Reading an antibody interface with ferrous iron transport protein A

The starting design is an antibody Fv, with a heavy chain (HC) and a light chain (LC), set against ferrous iron transport protein A from Helicobacter.

Target: MTLYEGKKGNNYKITALKTTDTAIKYRLISMGIYKNAQVKLCNHTLKKSTLSVLVGGVQVALRDSEAREIEVCAV

Starting design: VH: EVQLVESGGNLVQPGGSLRLSCEVSGFTISSYLMSWVRQAPGQGLEWLSIITLLGTKVYAESVKDRFTISRPDSKNTLYLQMNSLRAEDTGTYFCARTLGESDGGMDVWGQGTTVTVSS VL: DIQMTQSPSSLSASVGDRVTITCQASQDISTFLNWYQQKPGKAPKLLIYGASNLYTGVSSKFSGSGSGTHFTLTISSLQPEDIATYYCQQFFDLPASFGGGTKVEIK

Structure prediction before any mutation:
């Protein structure tokens, strides 16, 4: 499943970053979003165009396009 | 103009501790991903650790729970705290700037500092 | 974790030869592969990033290619200043990892 399909309030472990765009990949890594990292889906907009996740105590915003390229499993 | 200088390498007994420093000039350390890489005598390069822009720390399994990377805000200096040192930790330790102009390549390296773990 | 396998581990070639070094990843890493040169007693130096992009100031005698799991570094005409050990390195996932290195010498 992808992070986009995640449920508000749940914790996830990142299993893959599928993006081939280097700028997006390195932005995600720079925020601490990488394979085997844990994130918490905190909130999202009503249309789910933006998601808020907690990474290492810091909230970061992701676009729907970014979240669809982040594979996860429930923890 | 951009320069990294490692220091703190020394001779130490097994089980001992060392703190390595990497003093940075020509850029702001917190604006880049910073890494530690080591090389045992006559051996290849081994990636050890990275600290990300937001302060996330990632370690190679070989040093996880023994080594700590840090980047105090008040200094333009990267640190590696090494505890519970073993003979296999002997080598030259490099700091490197990551994700500069090179999409995740380590584009600037220090000259290295030598750590010897011996009885 | 991603394992990187370089071949050959060492090679000897004549001045002017075209030299090719290969690197294989244990999984698909797209183009997230870098190449470094390390001369004896010196720090590594970045040559190629993103599989095929020449780093600023590096000679165009070096070229990289590949994607997925198989990558090559080519030295178009080997010269004495190219005696070094060459490393590939993936930055597709953390922890990052290096290949075992390829030592290049002149006959």
């Amino acid at each position: 499943m992808t992070l986009y399909e995640g449920k508000k309030g749940n914790n996830y472990k990142i299993t893959a970053l599928k993006t081939t765009d280097t700028a997006i990949k390195y932005r995600l890594i720079s925020m601490g979003i990488y394979k085997n990292a844990q994130v918490k889906l905190c909130n999202h907009t009503l249309k789910k165009s933006t998601l808020s996740v907690l990474v290492g105590g810091v909230q970061v915003a992701l676009r729907d396009s970014e979240a669809r390229e982040i594979e996860v499993c429930a923890v | 103009e951009v320069q990294l200088v490692e220091s703190g390498g020394n001779l130490v007994q097994p089980g001992g501790s060392l703190r390595l420093s990497c003093e940075v000039s020509g850029f702001t350390i917190s604006s880049y991903l910073m890494s530690w890489v080591r090389q045992a005598p006559g051996q290849g390069l081994e990636w050890l650790s990275i600290i990300t822009l937001l302060g996330t720390k990632v370690y190679a399994e070989s040093v996880k729970d023994r080594f700590t990377i840090s980047r105090p805000d008040s200094k333009n200096t990267l640190y590696l705290q090494m505890n519970s040192l073993r003979a296999e930790d002997t080598g030259t330790y490099f700091c490197a700037r990551t994700l500069g102009e090179s999409d995740g390549g380590m584009d600037v390296w220090g000259q290295g500092t030598t750590v010897t773990v011996s009885s | 974790d991603i394992q990187m396998t370089q071949s050959p581990s060492s090679l000897s070639a004549s001045v002017g030869d075209r030299v090719t070094i290969t690197c294989q990843a244990s999984q698909d890493i797209s183009t997230f592969l870098n190449w470094y040169q390390q001369k004896p007693g010196k720090a590594p130096k970045l040559l190629i990033y993103g599989a095929s992009n020449l780093y600023t100031g590096v000679s165009s005698k070096f070229s990289g290619s590949g994607s997925g799991t198989h990558f090559t570094l080519t030295i178009s005409s080997l010269q004495p200043e190219d005696i070094a050990t060459y490393y590939c390195q993936q930055f597709f996932d953390l922890p990052a990892s290096f290949g075992g290195g390829t030592k290049v010498e002149i006959k």

Numbering is sequential along each chain, and residues without an HC or LC label belong to the target. All structures and binding outcomes here are computed, and none has been measured.

The design straddles the target helix carrying Tyr26, Ile29 and Ser30. The second HC loop meets Ser30 through Tyr34, while the third rests against Tyr26. LC Phe32 covers the helix's beginning, and the third LC loop reaches Lys25, Ile29, Tyr34 and Lys35. Each step alters the running best, initially this design, and is compared with it.

Step 1. Problem: HC Thr52 touches Ser30 and hydrogen-bonds to its backbone. What happens with serine in its place? Solution: The design ranks far lower, with no reliable bound structure. Serine keeps the hydroxyl, so the missing methyl group may matter for packing or loop shape.

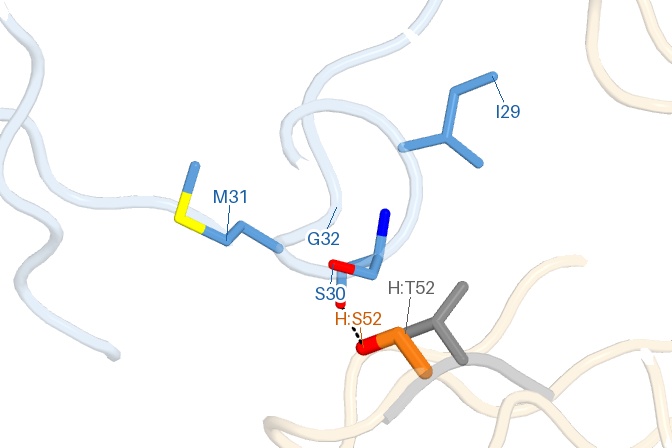
Serine in place of HC Thr52 near target Ser30, with the old side chain gray, the new one orange and target residues blue. These views use one predicted model apiece and draw its polar contacts as dashes; the discussion ignores those that don't recur across predictions.

Step 2. Problem: HC Leu33 lies against Ser30, and HC Gly104 grazes Tyr26. How do glutamate and alanine, respectively, fare in their places? Solution: Predicted affinity decreases sharply, and the complex cannot be modelled with confidence. Burying a charge against the helix could be costly, but either swap may be responsible.

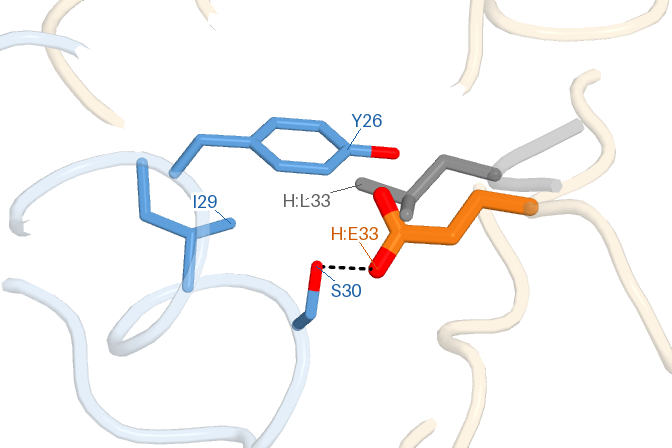
Glutamate in place of HC Leu33, near target Tyr26, Ile29 and Ser30.

Step 3. Problem: HC Leu99 presses against Tyr26. What does serine in its place do? Solution: Predicted affinity increases, making this the running best. Serine only brushes Tyr26, but HC Leu33 now reaches that ring, HC Asp103 meets Thr22 and LC Phe91 meets Ile29. Less bulk probably lets the neighbors settle closer.

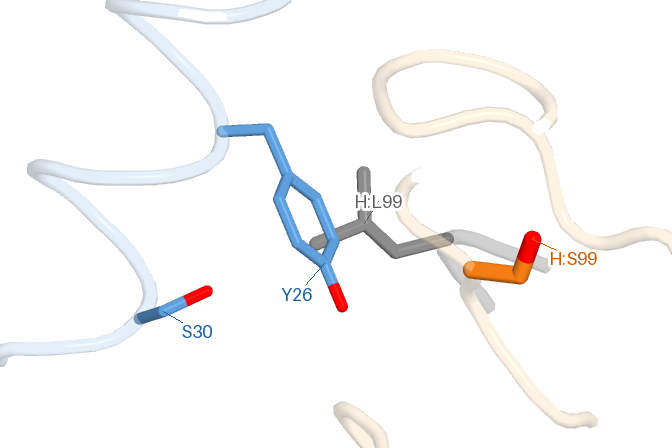
Serine in place of HC Leu99, near target Tyr26 and Ser30.

Step 4. Problem: HC Val58 touches Tyr34, and LC Leu94 touches Ile29 and Tyr34. What follows from alanine in place of the valine and isoleucine in place of the leucine? Solution: The ranking hardly moves, and the running best stays. Both new residues keep those contacts, suggesting that this patch tolerates some variety in nonpolar shape.

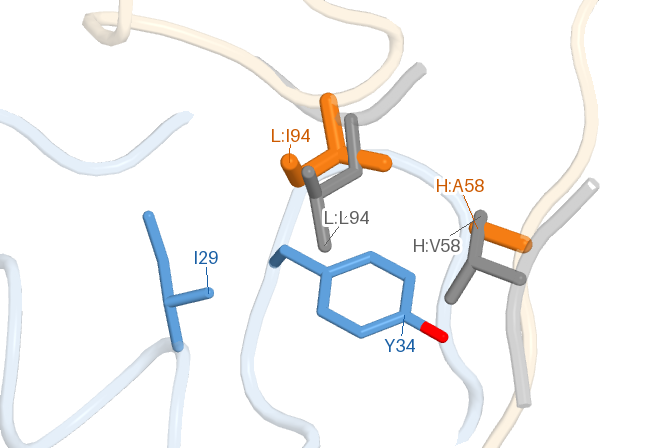
Isoleucine in place of LC Leu94 and alanine in place of HC Val58, near target Ile29 and Tyr34.

Step 5. Problem: Consider tyrosine in place of HC Leu33, which contacts Tyr26 and Ser30, and proline in place of LC Ser30, which skims Thr20. What results? Solution: The design is predicted to bind far worse and has no dependable placement. The ring may crowd the helix, or proline may distort its loop.

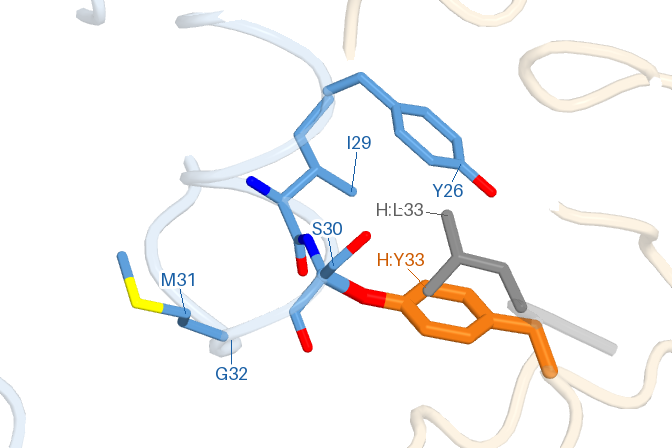
Tyrosine in place of HC Leu33, near target Tyr26, Ile29 and Ser30.

Step 6. Problem: LC Phe32 nestles against Thr20, Asp21, Thr22 and Lys25. How does tyrosine do in its place? Solution: It ranks far lower, without a trustworthy complex to inspect. Tyrosine adds only a hydroxyl, so space at the ring's tip may be tight.

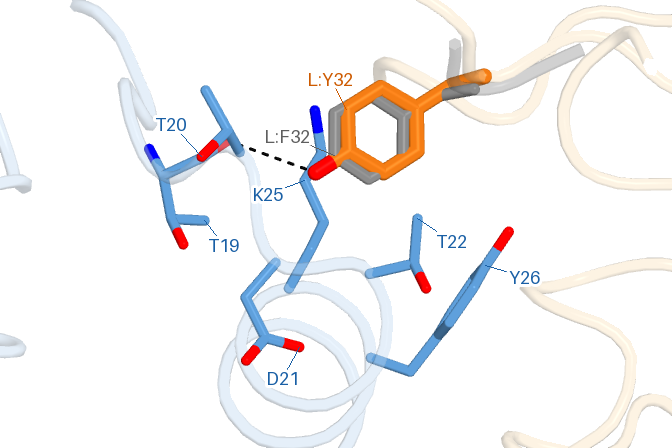
Tyrosine in place of LC Phe32, near target Thr19 through Thr22 and Lys25.

Step 7. Problem: What about aspartate in place of HC Gly104, at the edge of Tyr26, with isoleucine in place of LC Leu94, against Ile29 and Tyr34? Solution: Predicted affinity decreases. Aspartate makes only glancing contact with Thr22 and Tyr26, isoleucine loses Tyr34, and LC Phe91 loses Ile29. Since step 4 tolerated the isoleucine, suspicion falls on the aspartate, though it is not tested alone.

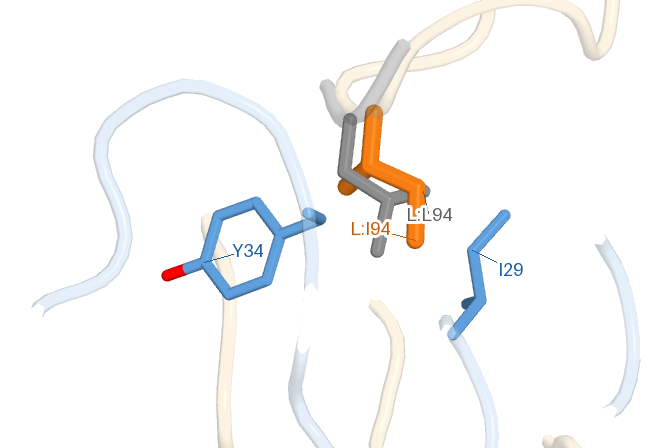
Isoleucine in place of LC Leu94, near target Ile29 and Tyr34.

Step 8. Problem: HC Leu53 touches Ser30 and bonds with it backbone to backbone, HC Gly104 grazes Tyr26, and LC Phe32 covers Thr20 through Thr22 and Lys25. How do isoleucine, aspartate and proline, respectively, fare in their places? Solution: The result is a much poorer predicted binder, with no credible bound structure. Losing the aromatic ring is one plausible cause, but the swaps cannot be separated.

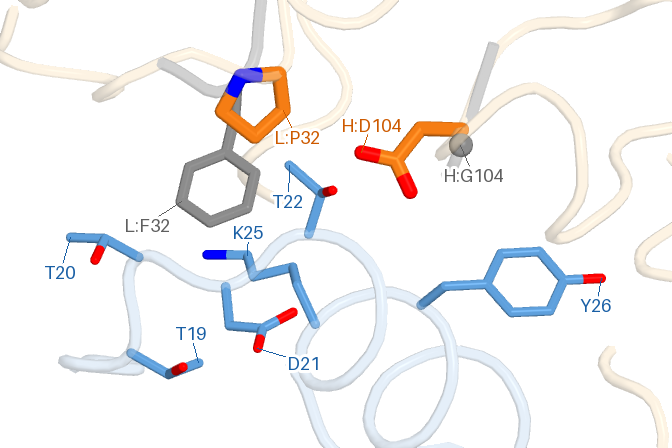
Proline in place of LC Phe32 and aspartate in place of HC Gly104, near target Thr22, Lys25 and Tyr26.

Step 9. Problem: HC Thr56 rests on Gly32, and HC Thr98 brushes Tyr26. What comes of glutamine in place of the first and serine in place of the second? Solution: The design ranks higher and becomes the running best. Glutamine spans Gly32, Tyr34 and Val55, serine still brushes Tyr26, and HC Leu54 gains Val58, although HC Thr52 lets go of Ser30. Glutamine's reach may explain the gain, but serine could contribute.

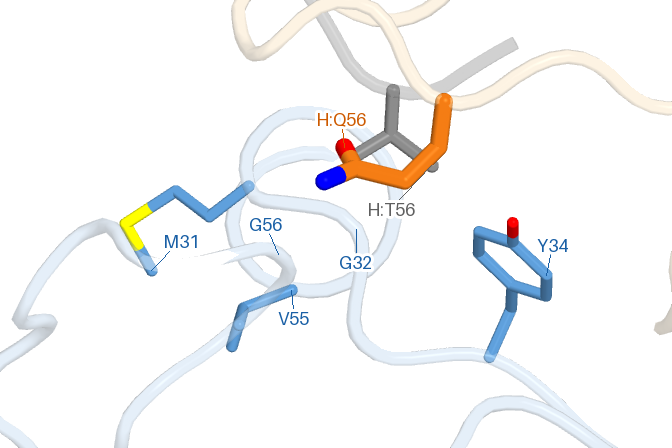
Glutamine in place of HC Thr56, near target Gly32, Tyr34 and Val55.

Step 10. Problem: LC Phe32 now contacts Thr19 through Thr22 and Lys25, while the backbone of LC Phe92 hydrogen-bonds to Lys25. What happens with histidine and tyrosine, respectively, in their places? Solution: Predicted affinity decreases steeply. Histidine bonds to the Thr19 backbone but loses Thr20 and Asp21, while tyrosine keeps the Lys25 bond. HC Gln56 loses Tyr34, and HC backbone bonds to Tyr26 rearrange. The new bond may not repay the lost packing.

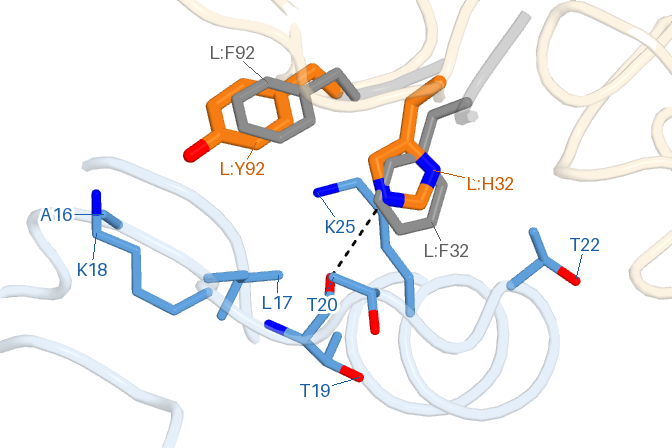
Histidine in place of LC Phe32 and tyrosine in place of LC Phe92, near target Thr19 and Lys25.

Step 11. Problem: What does tyrosine in place of LC Phe92, the backbone partner of Lys25, do alone? Solution: Predicted affinity is essentially unchanged, and the swap is not kept. The bond persists, as it needs no particular side chain, though HC Leu33 and LC Leu94 lose Ile29. This implicates histidine in step 10, alone or combined with tyrosine.

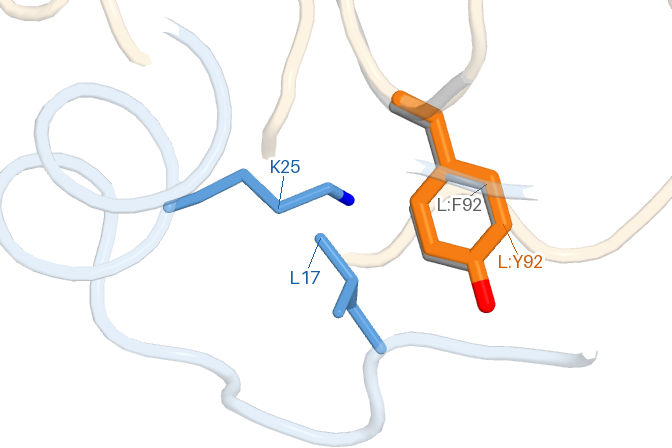
Tyrosine in place of LC Phe92, near target Leu17 and Lys25.

Step 12. Problem: Take histidine in place of LC Phe32, by Thr19 through Thr22, and tyrosine in place of LC Phe92, by Lys25. What if leucine also goes in place of LC Ala96, which has no steady target contact? Solution: This design is predicted to bind better, and all three swaps enter the running best. Histidine bonds to the Thr19 backbone while keeping Thr20, and tyrosine bonds to the Leu17 backbone. LC Asp93 trades its Lys35 salt bridge for a bond to that residue's backbone. Leucine, the only difference from step 10, makes no lasting target contact, so it probably supports the loops from within.

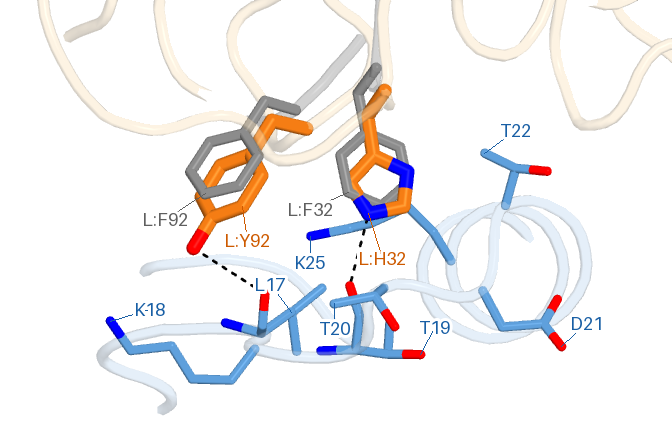
Histidine in place of LC Phe32 and tyrosine in place of LC Phe92, near target Leu17, Thr19 and Lys25.

Step 13. Problem: HC Asp103 hydrogen-bonds to Thr22 and touches Ala23, and LC Tyr92 bonds to Leu17 and Lys25. How do asparagine and phenylalanine, respectively, fare in their places? Solution: The design ranks lower. Asparagine keeps the same contacts, but phenylalanine lacks the hydroxyl for Leu17, and HC Leu54 loses Val55. Either the missing hydroxyl or the missing charge could matter.

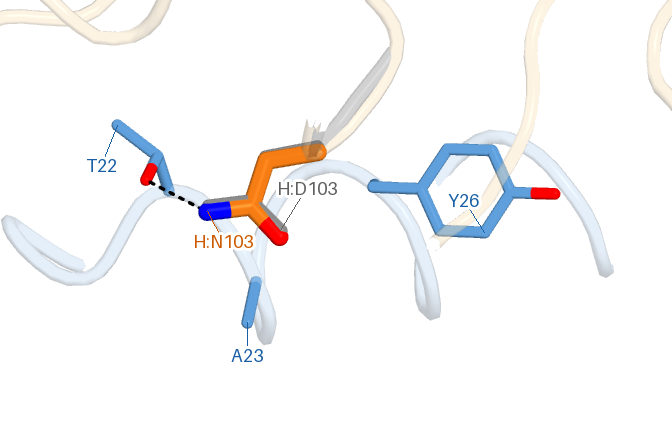
Asparagine in place of HC Asp103, near target Thr22, Ala23 and Tyr26.

Step 14. Problem: HC Ser99 skims Tyr26, HC Asp103 holds Thr22 and Ala23, and LC Tyr92 links Leu17 and Lys25. What results from isoleucine, asparagine and leucine, respectively, in their places? Solution: Predicted binding is far worse. The Thr22 and Leu17 hydrogen bonds disappear, as does the Ala23 contact, although new HC backbone bonds to Tyr26 form. Isoleucine still only skims Tyr26 and may restore the crowding suspected in step 3, but no swap is isolated.

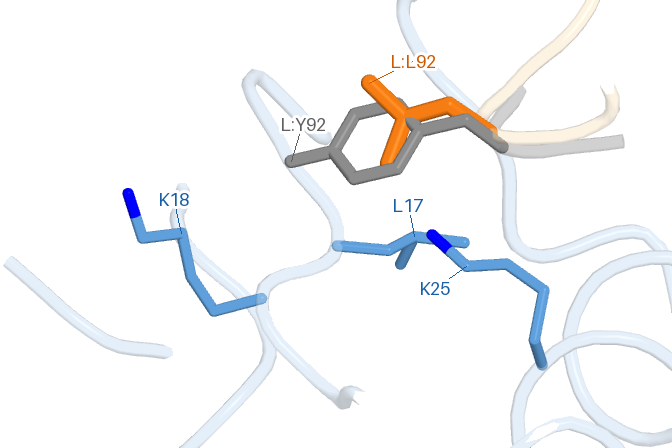
Leucine in place of LC Tyr92, near target Leu17, Lys18 and Lys25.

Step 15. Problem: HC Tyr32 has no steady target contact, while LC Asp93 touches Lys35 and bonds to its backbone. What follows from asparagine in place of the tyrosine and glutamate in place of the aspartate? Solution: The pair gives a better predicted binder, which becomes the running best. Glutamate forms a salt bridge with Lys35 and LC Phe91 gains Lys25, though LC Tyr92 loses its Leu17 bond. The longer acid may reach lysine more easily, while asparagine, still off the target, could act indirectly.

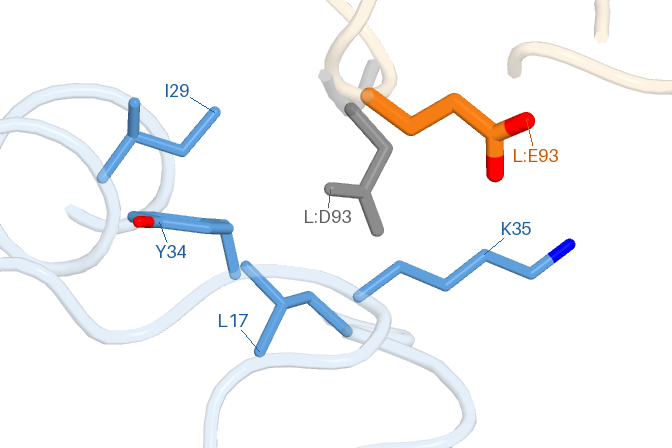
Glutamate in place of LC Asp93, near target Tyr34 and Lys35.

Step 16. Problem: What happens with threonine in place of both HC Gln56, which touches Gly32 and Tyr34, and HC Ser102, which makes no regular target contact? Solution: Predicted affinity decreases. HC Thr56 keeps only Tyr34, HC Thr102 stays clear of the target, and the LC loses its Thr19 bond and Lys35 salt bridge. This fits a preference for glutamine's length, though the second swap may share the responsibility.

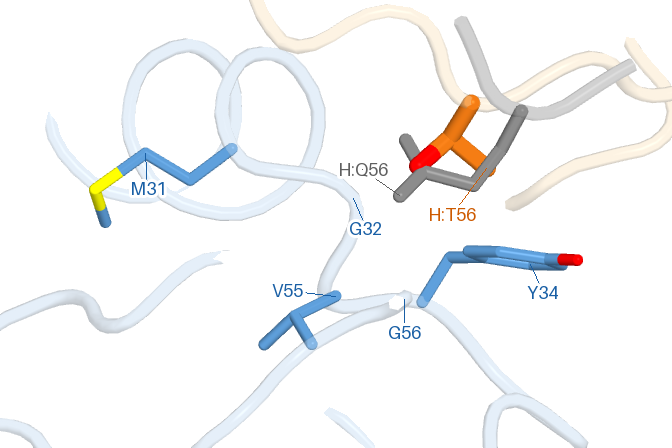
Threonine in place of HC Gln56, near target Gly32, Tyr34 and Val55.

The best design overall comes from step 15 and ranks far above the start, with a confidently modelled interface. It carries HC Asn32, Gln56, Ser98 and Ser99, plus LC His32, Tyr92, Glu93 and Leu96.

Final design: VH: EVQLVESGGNLVQPGGSLRLSCEVSGFTISSNLMSWVRQAPGQGLEWLSIITLLGQKVYAESVKDRFTISRPDSKNTLYLQMNSLRAEDTGTYFCARSSGESDGGMDVWGQGTTVTVSS VL: DIQMTQSPSSLSASVGDRVTITCQASQDISTHLNWYQQKPGKAPKLLIYGASNLYTGVSSKFSGSGSGTHFTLTISSLQPEDIATYYCQQFYELPLSFGGGTKVEIK

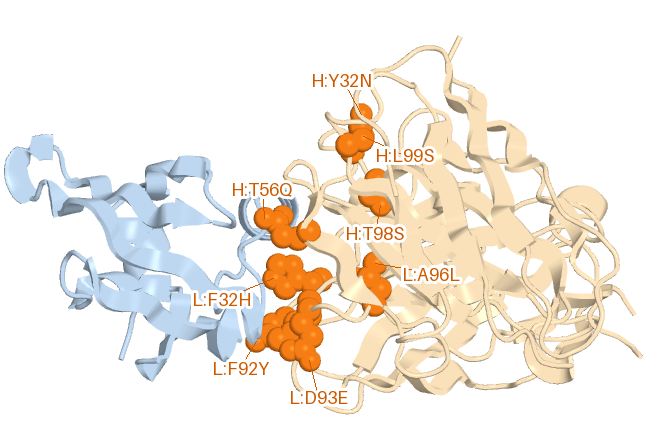
The final complex, with the target pale blue, the binder pale orange and side chains that differ from the start as orange spheres.

The predictions favor a close nonpolar fit around the target's helix: HC Leu33 against Tyr26 and Ser30, HC Leu53 at Ser30, HC Leu54 over Met31, Val55 and Val58, and LC Phe91 and Leu94 around Ile29. Backbone hydrogen bonds anchor Lys25, Tyr26 and Ser30. At the edges, the favored designs offer HC Asp103 to Thr22, a long polar HC Gln56 to Gly32 and Tyr34, and an acidic LC Glu93 to Lys35. Histidine at LC position 32 suits Thr19, but is favored with LC Tyr92 only when LC Leu96 is present.

The predictions also favor a small residue at HC position 99, and argue against serine at HC position 52 or tyrosine at LC position 32. Less certainly, since these swaps come in combinations, they discourage a charge or large ring at HC position 33 and replacing HC Gly104.